Fitting a minibinder to a DUF5063 domain-containing protein

The site on this DUF5063 domain-containing protein from Chitinophagaceae posed a mixed chemical problem. Aromatic rings lay among acidic and polar side chains, so a binder had to cover nonpolar surface while leaving nearby charges with water or a suitable partner.

Target sequence: MTDTKPLPIDEILRTKEFKSFVECAENFCLFIEKGTADAEKEFLIATQYHLLTLYNLGRNLPSVQLETDTEFDVKLDDKEMKAQLQLIANRVPFSYYWAVLNPVDLNNLAETGTGDLVDDLGDIYKDLKEALILHDKSEIGAMENAIFQFKFGYDNHWGEHCIEALYAIHHYLSQNR

Starting minibinder, 76 residues: MAERRRRRLRLPEGYEDVVVEDVSDEDVEELLRLIDEVGGDPRVRAMVKFFRKNNPGGLTERDVRVLIEEMRRMRR

Predicted complex (target, then binder):
Amino acid sequence: MTDTKPLPIDEILRTKEFKSFVECAENFCLFIEKGTADAEKEFLIATQYHLLTLYNLGRNLPSVQLETDTEFDVKLDDKEMKAQLQLIANRVPFSYYWAVLNPVDLNNLAETGTGDLVDDLGDIYKDLKEALILHDKSEIGAMENAIFQFKFGYDNHWGEHCIEALYAIHHYLSQNR
Amino acid sequence: MAERRRRRLRLPEGYEDVVVEDVSDEDVEELLRLIDEVGGDPRVRAMVKFFRKNNPGGLTERDVRVLIEEMRRMRR
């Protein structure tokens, strides 16, 4: 992943790569919101597919020329998010797993923490949904901020949660064939 | 006595104050210095807002270091 020069918004919006990412983000959010009554294992397999696709397409997110004030900020309602987290918790066969903190900082003692699959999926959902709401406004400043949030979140938040969740899901599925 | 705790930081005009939690004095000083230098860039406000809405209890050491690194890139 390299630092790229910011691109004009109209150039970004026309690319098949960005359009594919938006569709993938929409599909993930719908999957989380509407989920199936499938068995927990089937839910994890579908989640795995969505996360792999999101992460791969996220690699190609561009840096946008952000010229508009951040007045176009969206935050999901806390009650709605709490309800969504409960729905996720009801669908997964586990929440907690061991994580290594700062895994490439080998000059310090290794430190472990507790990962949380429900939190991972919730954080990915929240980031993408808030950015999609901005993207769907018919205002150039809102779309600039949406693209910024997709990319910044990939680098610094939801992208990491994708990898953490995939790690946990992979191990669970391997141990529970 | 190196106690880490919540601190409210007053930021320049155009920014809402932020809370940081368990952030070293050194990183706070660098953050404030960089915001004085490049905080007029809309990307800086966008990054700060992103972290505030994701961390209602306050920005973490990691959040602050990401901000510092990004702002250092903007200086060059």
């Amino acid at each position: 992943m390299t630092d790229t020069k910011p691109l004009p918004i109209d150039e970004i919006l026309r690319t098949k790569e960005f359009k594919s990412f938006v569709e993938c983000a929409e599909n993930f959010c719908l999957f989380i919101e509407k989920g199936t009554a499938d068995a927990e294992k089937e839910f994890l397999i579908a989640t795995q597919y969505h996360l792999l696709t999101l992460y791969n397409l996220g690699r190609n997110l561009p840096s946008v020329q952000l010229e508009t004030d951040t007045e176009f900020d969206v935050k999901l309602d806390d009650k709605e998010m709490k309800a969504q987290l409960q729905l996720i918790a009801n669908r997964v066969p586990f929440s907690y797993y061991w994580a290594v903190l700062n895994p490439v900082d080998l000059n310090n003692l290794a430190e472990t923490g507790t990962g949380d699959l429900v939190d991972d999926l919730g954080d990915i959902y929240k980031d993408l949904k808030e950015a999609l709401i901005l993207h769907d406004k018919s205002e150039i400043g809102a779309m600039e901020n949406a693209i910024f949030q997709f990319k910044f979140g990939y680098d610094n938040h939801w992208g990491e949660h994708c990898i953490e969740a995939l790690y946990a899901i992979h191990h669970y599925l391997s141990q529970n064939r | 006595m190196a106690e880490r705790r919540r601190r409210r930081l007053r930021l320049p005009e155009g920014y809402e104050d932020v809370v940081v939690e368990d952030v070293s004095d050194e990183d706070v000083e660098e953050l404030l210095r960089l915001i004085d230098e490049v905080g007029g860039d809309p990307r800086v406000r966008a990054m700060v807002k992103f972290f505030r809405k994701n961390n209602p209890g306050g920005l973490t050491e990691r959040d602050v270091r990401v901000l510092i690194e990004e702002m250092r890139r903007m200086r060059r």

All structures and binding effects described here were inferred by computation, and none was observed experimentally. Each round mutated the template, meaning the best design so far. Residues belong to the binder unless assigned to the target.

Round 1 made A46→Y in helix 2, where the alanine rested against target F148. The variant scored below the template and was dropped. The tyrosine reached target F148, Q149 and F152, but the binder shifted, and its losses included the K53 hydrogen bond to target Q149 and the V66 contact with target F152. The ring probably needed more room than the original pose allowed.

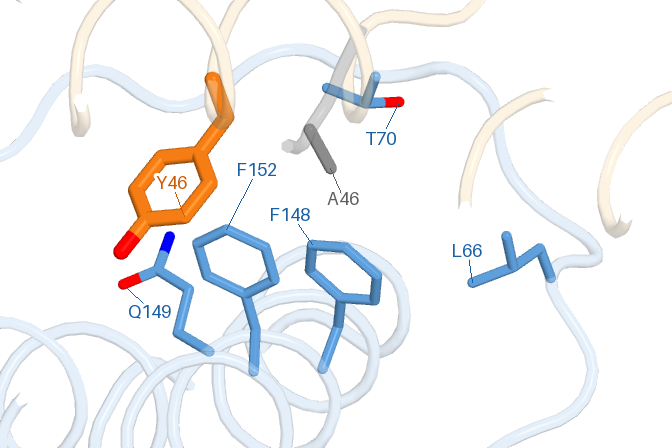
A46→Y with the old side chain in gray, the new one in orange, and target residues including F148, Q149 and F152 in blue. Only one of the repeated predictions is pictured each time, with dashes for its possible hydrogen bonds; some don't hold up in repeat predictions, and the text doesn't count them.

Round 2 paired R43→Y with N54→E in helix 2. R43 had lain against target L66 and F148, while N54 hydrogen-bonded to target K126 and touched target H157. Predicted affinity rose, and both mutations entered the template. Y43 kept the same nonpolar partners, which may suit a ring better than a charged group. E54 hydrogen-bonded to target H157, though close to the like charge of target D127. Elsewhere, F51 reached target N156 and K53 lost its bond to target Q149. Neither mutation could be credited alone.

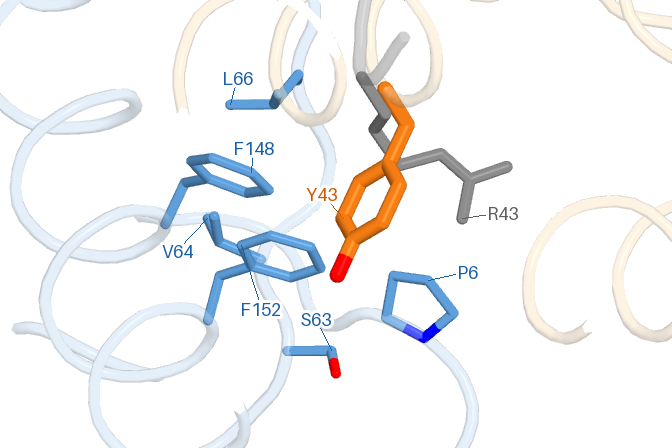
R43→Y beside target L66, F148 and F152.

Round 3 combined Y43→E, at the contact with target L66 and F148, and M47→I, where the helix 2 methionine spanned target F148 and F152. Predicted affinity fell sharply, so the template stood. I47 kept both rings, but E43 lost target L66, and F51 left target N156. A carboxylate against a phenyl ring, or a stiffer branched residue in the helix, could have been responsible.

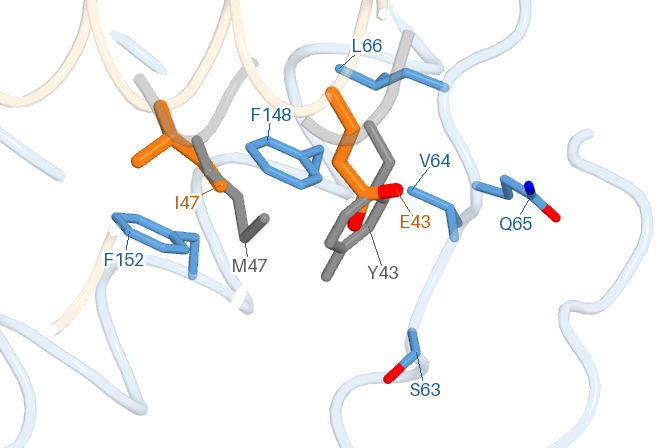
Y43→E and M47→I with target L66, F148 and F152.

Round 4 tried Y43→M and A46→R. Both old residues touched target F148, and the tyrosine also met target L66. The pair scored below the template. M43 retained the tyrosine's partners, while R46 added a salt bridge to target E144 and hydrogen bonds to target N145 and the backbone of target T68 and T70. These bonds may not have repaid the cost of desolvating arginine or giving up the ring.

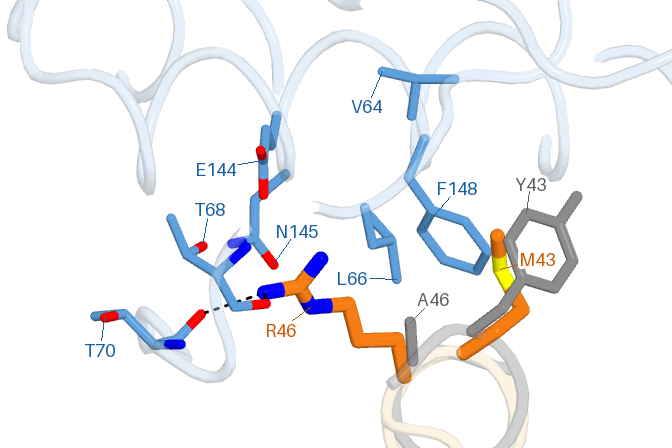
Y43→M and A46→R among target L66, T68, T70, E144, N145 and F148.

Round 5 introduced R52→I at a helix 2 position with no lasting target contact. The result was a large fall in predicted affinity. I52 stayed off the target too, while E70 replaced V66 against target F152. The contacts did not readily explain so large an effect.

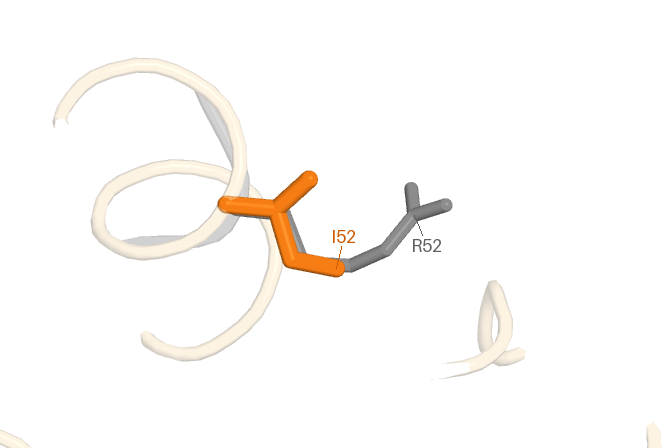
R52→I, with no target residue near enough to draw.

In round 6, D63→N removed a charge from helix 3, at a residue without a steady partner on the target. This variant scored above the template and replaced it. N63 also made no persistent contact, leaving the gain unexplained, although less negative charge might help near an acidic surface.

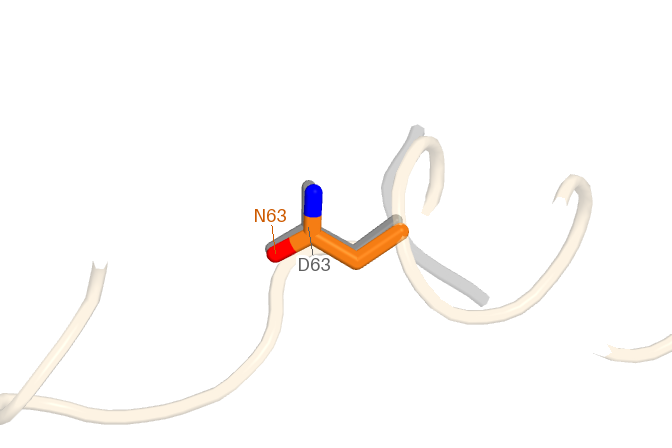
D63→N, with no target residue within drawing range.

Round 7 brought P42→I and K53→G into helix 2. The proline had touched target T68, and the lysine had formed a salt bridge with target E130 and a hydrogen bond to the backbone of target V74. Predicted affinity fell, and neither mutation was kept. I42 spread along the target loop from L66 to D69, whereas G53 only grazed target K126. Losing the lysine's bonds, or loosening the helix with glycine, may have outweighed the added packing.

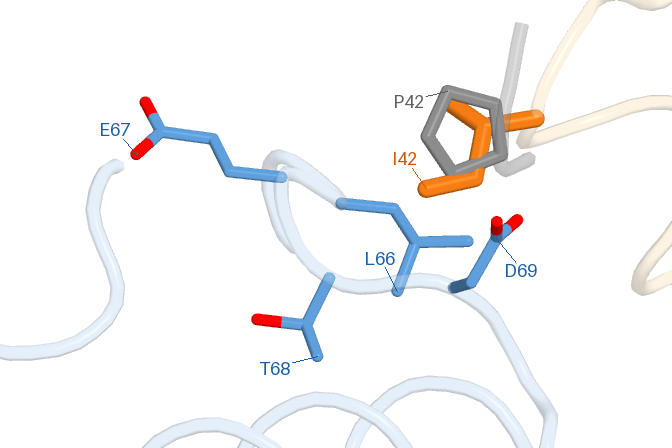
P42→I beside target L66, E67, T68 and D69.

Round 8 made F50→N and E70→R. F50, in helix 2, sat against target F152, G153 and H157, while E70, in helix 3, only brushed target M1. The variant scored far below the template. No reliable binding pose emerged, so new contacts could not be assigned. Removal of the central aromatic ring seemed the likelier cause, though this round did not isolate it.

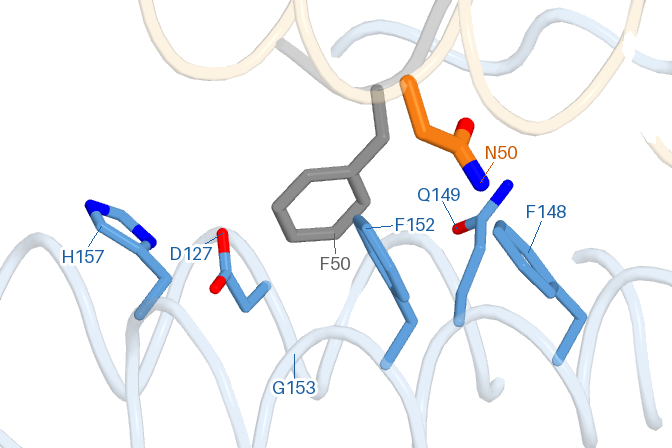
F50→N, with the variant laid onto the earlier pose, near target F148, F152, G153 and H157.

Round 9 tested K49→Q and E70→P, replacing residues in glancing contact with target E71 and M1, respectively. Predicted affinity fell, leaving the template unchanged. Q49 settled against target E71, and P70 had no stable partner. Proline lacks a backbone amide hydrogen and may have disturbed helix 3.

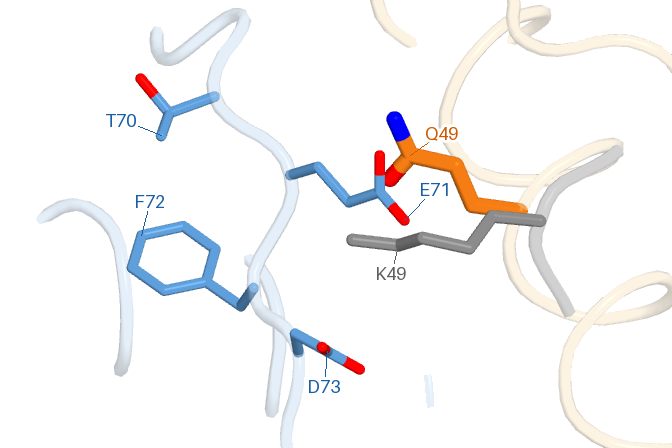
K49→Q near target T70, E71, F72 and D73.

Round 10 combined M47→I with F50→I. The methionine had covered target F148 and F152, and the phenylalanine target F152, G153 and H157. Together the mutations scored far below the template. Both isoleucines touched target F148 and F152, but position 50 no longer reached target G153 or H157, and F51 lost target N156. Hydrophobicity alone was apparently insufficient without the original reach and shape.

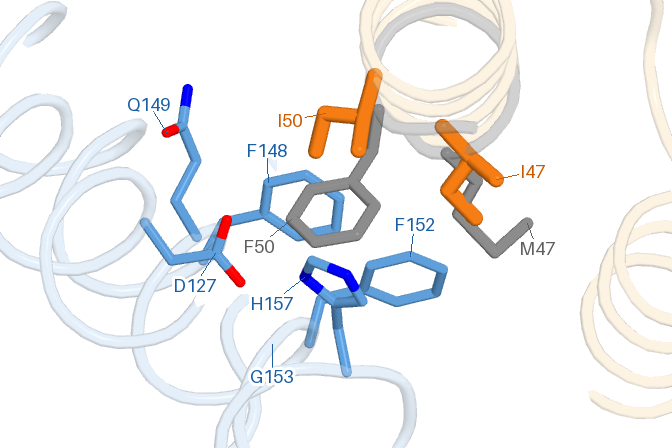
M47→I and F50→I with target F148, F152, G153 and H157.

Round 11 applied Y43→H and A46→D to two residues bordering target F148, the tyrosine also touching target L66. A steep fall in predicted affinity followed. The binder moved, with H43 hydrogen-bonding to the backbone of target L66 and D46 to target N145. The aspartate also lay against target L66 and F148, where shielding its charge from water was probably costly.

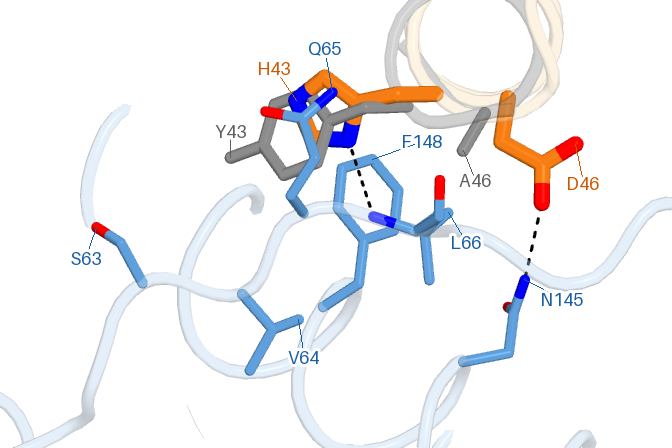
Y43→H and A46→D near target Q65, L66, N145 and F148.

Round 12 changed the same contacts with target L66 and F148 through Y43→K and A46→W. This design scored far below the template. K43 formed a salt bridge with target E144, and W46 reached target F148, Q149 and F152. However, the pose shifted, separating F50 from target G153 and F51 from target N156. The resemblance to round 1 suggested crowding at position 46, though the lysine may have contributed.

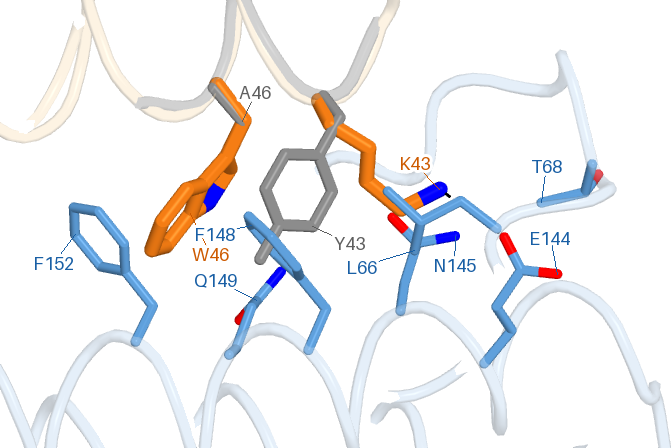
Y43→K and A46→W, with the old binder laid onto the new pose, near target E144, F148, Q149 and F152.

Round 13 made V38→L in helix 1, E54→H in helix 2 and L59→I in a loop. Only E54 had engaged the target, hydrogen-bonding to its H157 while close to its acidic D127 and E130. Predicted affinity rose, and all three mutations were carried forward. H54 rested against target H157 without the hydrogen bond, L38 and I59 stayed off the interface, and K53 lost its bond to the backbone of target V74. Relief of charge repulsion was a plausible reason, but changes within the binder could also have mattered.

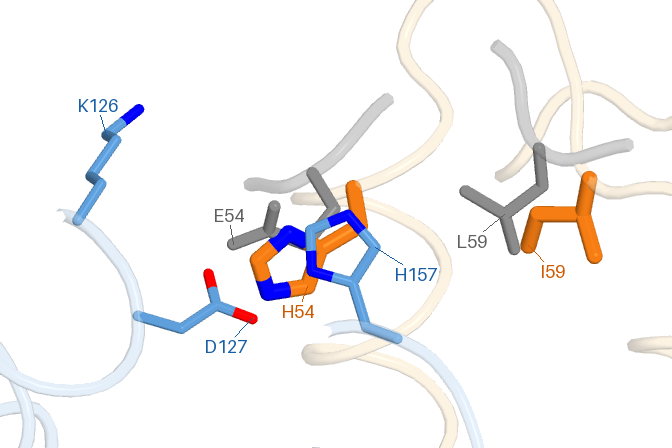
E54→H and L59→I with target K126, D127 and H157.

Round 14 tested F50→R alone, replacing a ring that contacted target F148, F152, G153 and H157. Predicted affinity fell steeply, and the variant could not be placed on the target with confidence. Together with the asparagine and isoleucine variants, this suggested that the patch needed a broad, flat, nonpolar side chain.

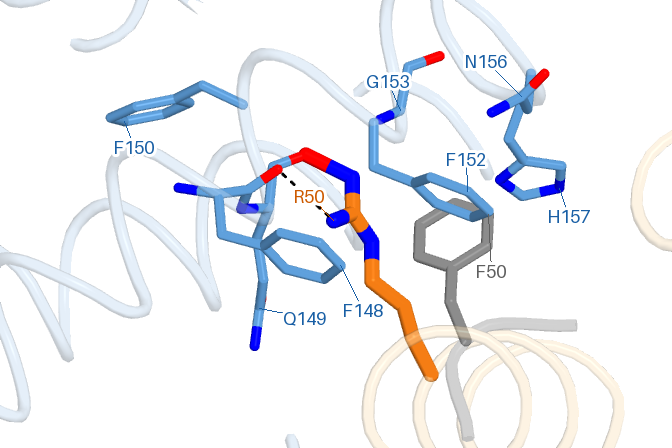
F50→R with target F148, F152, G153 and H157.

Round 15 paired F51→N in helix 2 with R73→H in helix 3. F51 had leaned on target F152 and N156, and R73 on target D3. The variant scored far below the template and was set aside. H73 hydrogen-bonded to target D3, but N51 scarcely reached target F152, and the P42 contact with target E67 and the K49 bond to target D69 disappeared. Lost aromatic packing was a likely cause, though the two mutations were not separated.

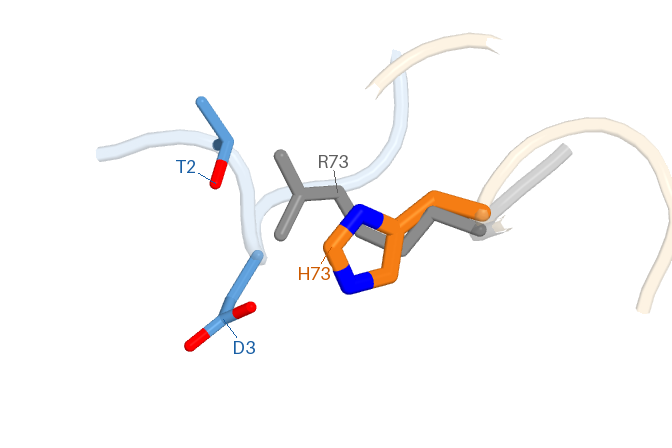
R73→H beside target T2 and D3.

The best design was the template from round 13, which differed from the start by V38→L, R43→Y, N54→H, L59→I and D63→N. It scored far above the starting design, and its interface was predicted with confidence.

Final sequence: MAERRRRRLRLPEGYEDVVVEDVSDEDVEELLRLIDELGGDPYVRAMVKFFRKHNPGGITERNVRVLIEEMRRMRR

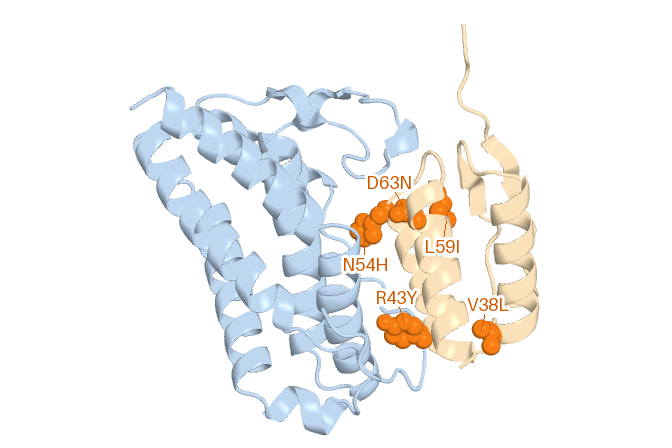
The whole final complex, with the target in pale blue, the binder in pale orange and side chains that differ from the start as orange spheres.

Overall, the predictions favored a nonpolar face on helix 2 covering target F148 and F152. Phenylalanine at position 50 had the clearest support, along with a small alanine at 46. Tyrosine at 43, flexible methionine at 47, phenylalanine at 51 and histidine at 54 were also favored, though only on evidence from combined mutations. V66 completed the cover from helix 3, and at the rim R45, K53 and R62 paired with target D69, E130 and E160, respectively. Away from direct contact, the predictions preferred arginine to isoleucine at 52 and asparagine to aspartate at 63. They disfavored designs that put bulk or charge at 46, removed the rings at 50 or 51, or brought glycine or proline into the binding helices, even when new contacts formed.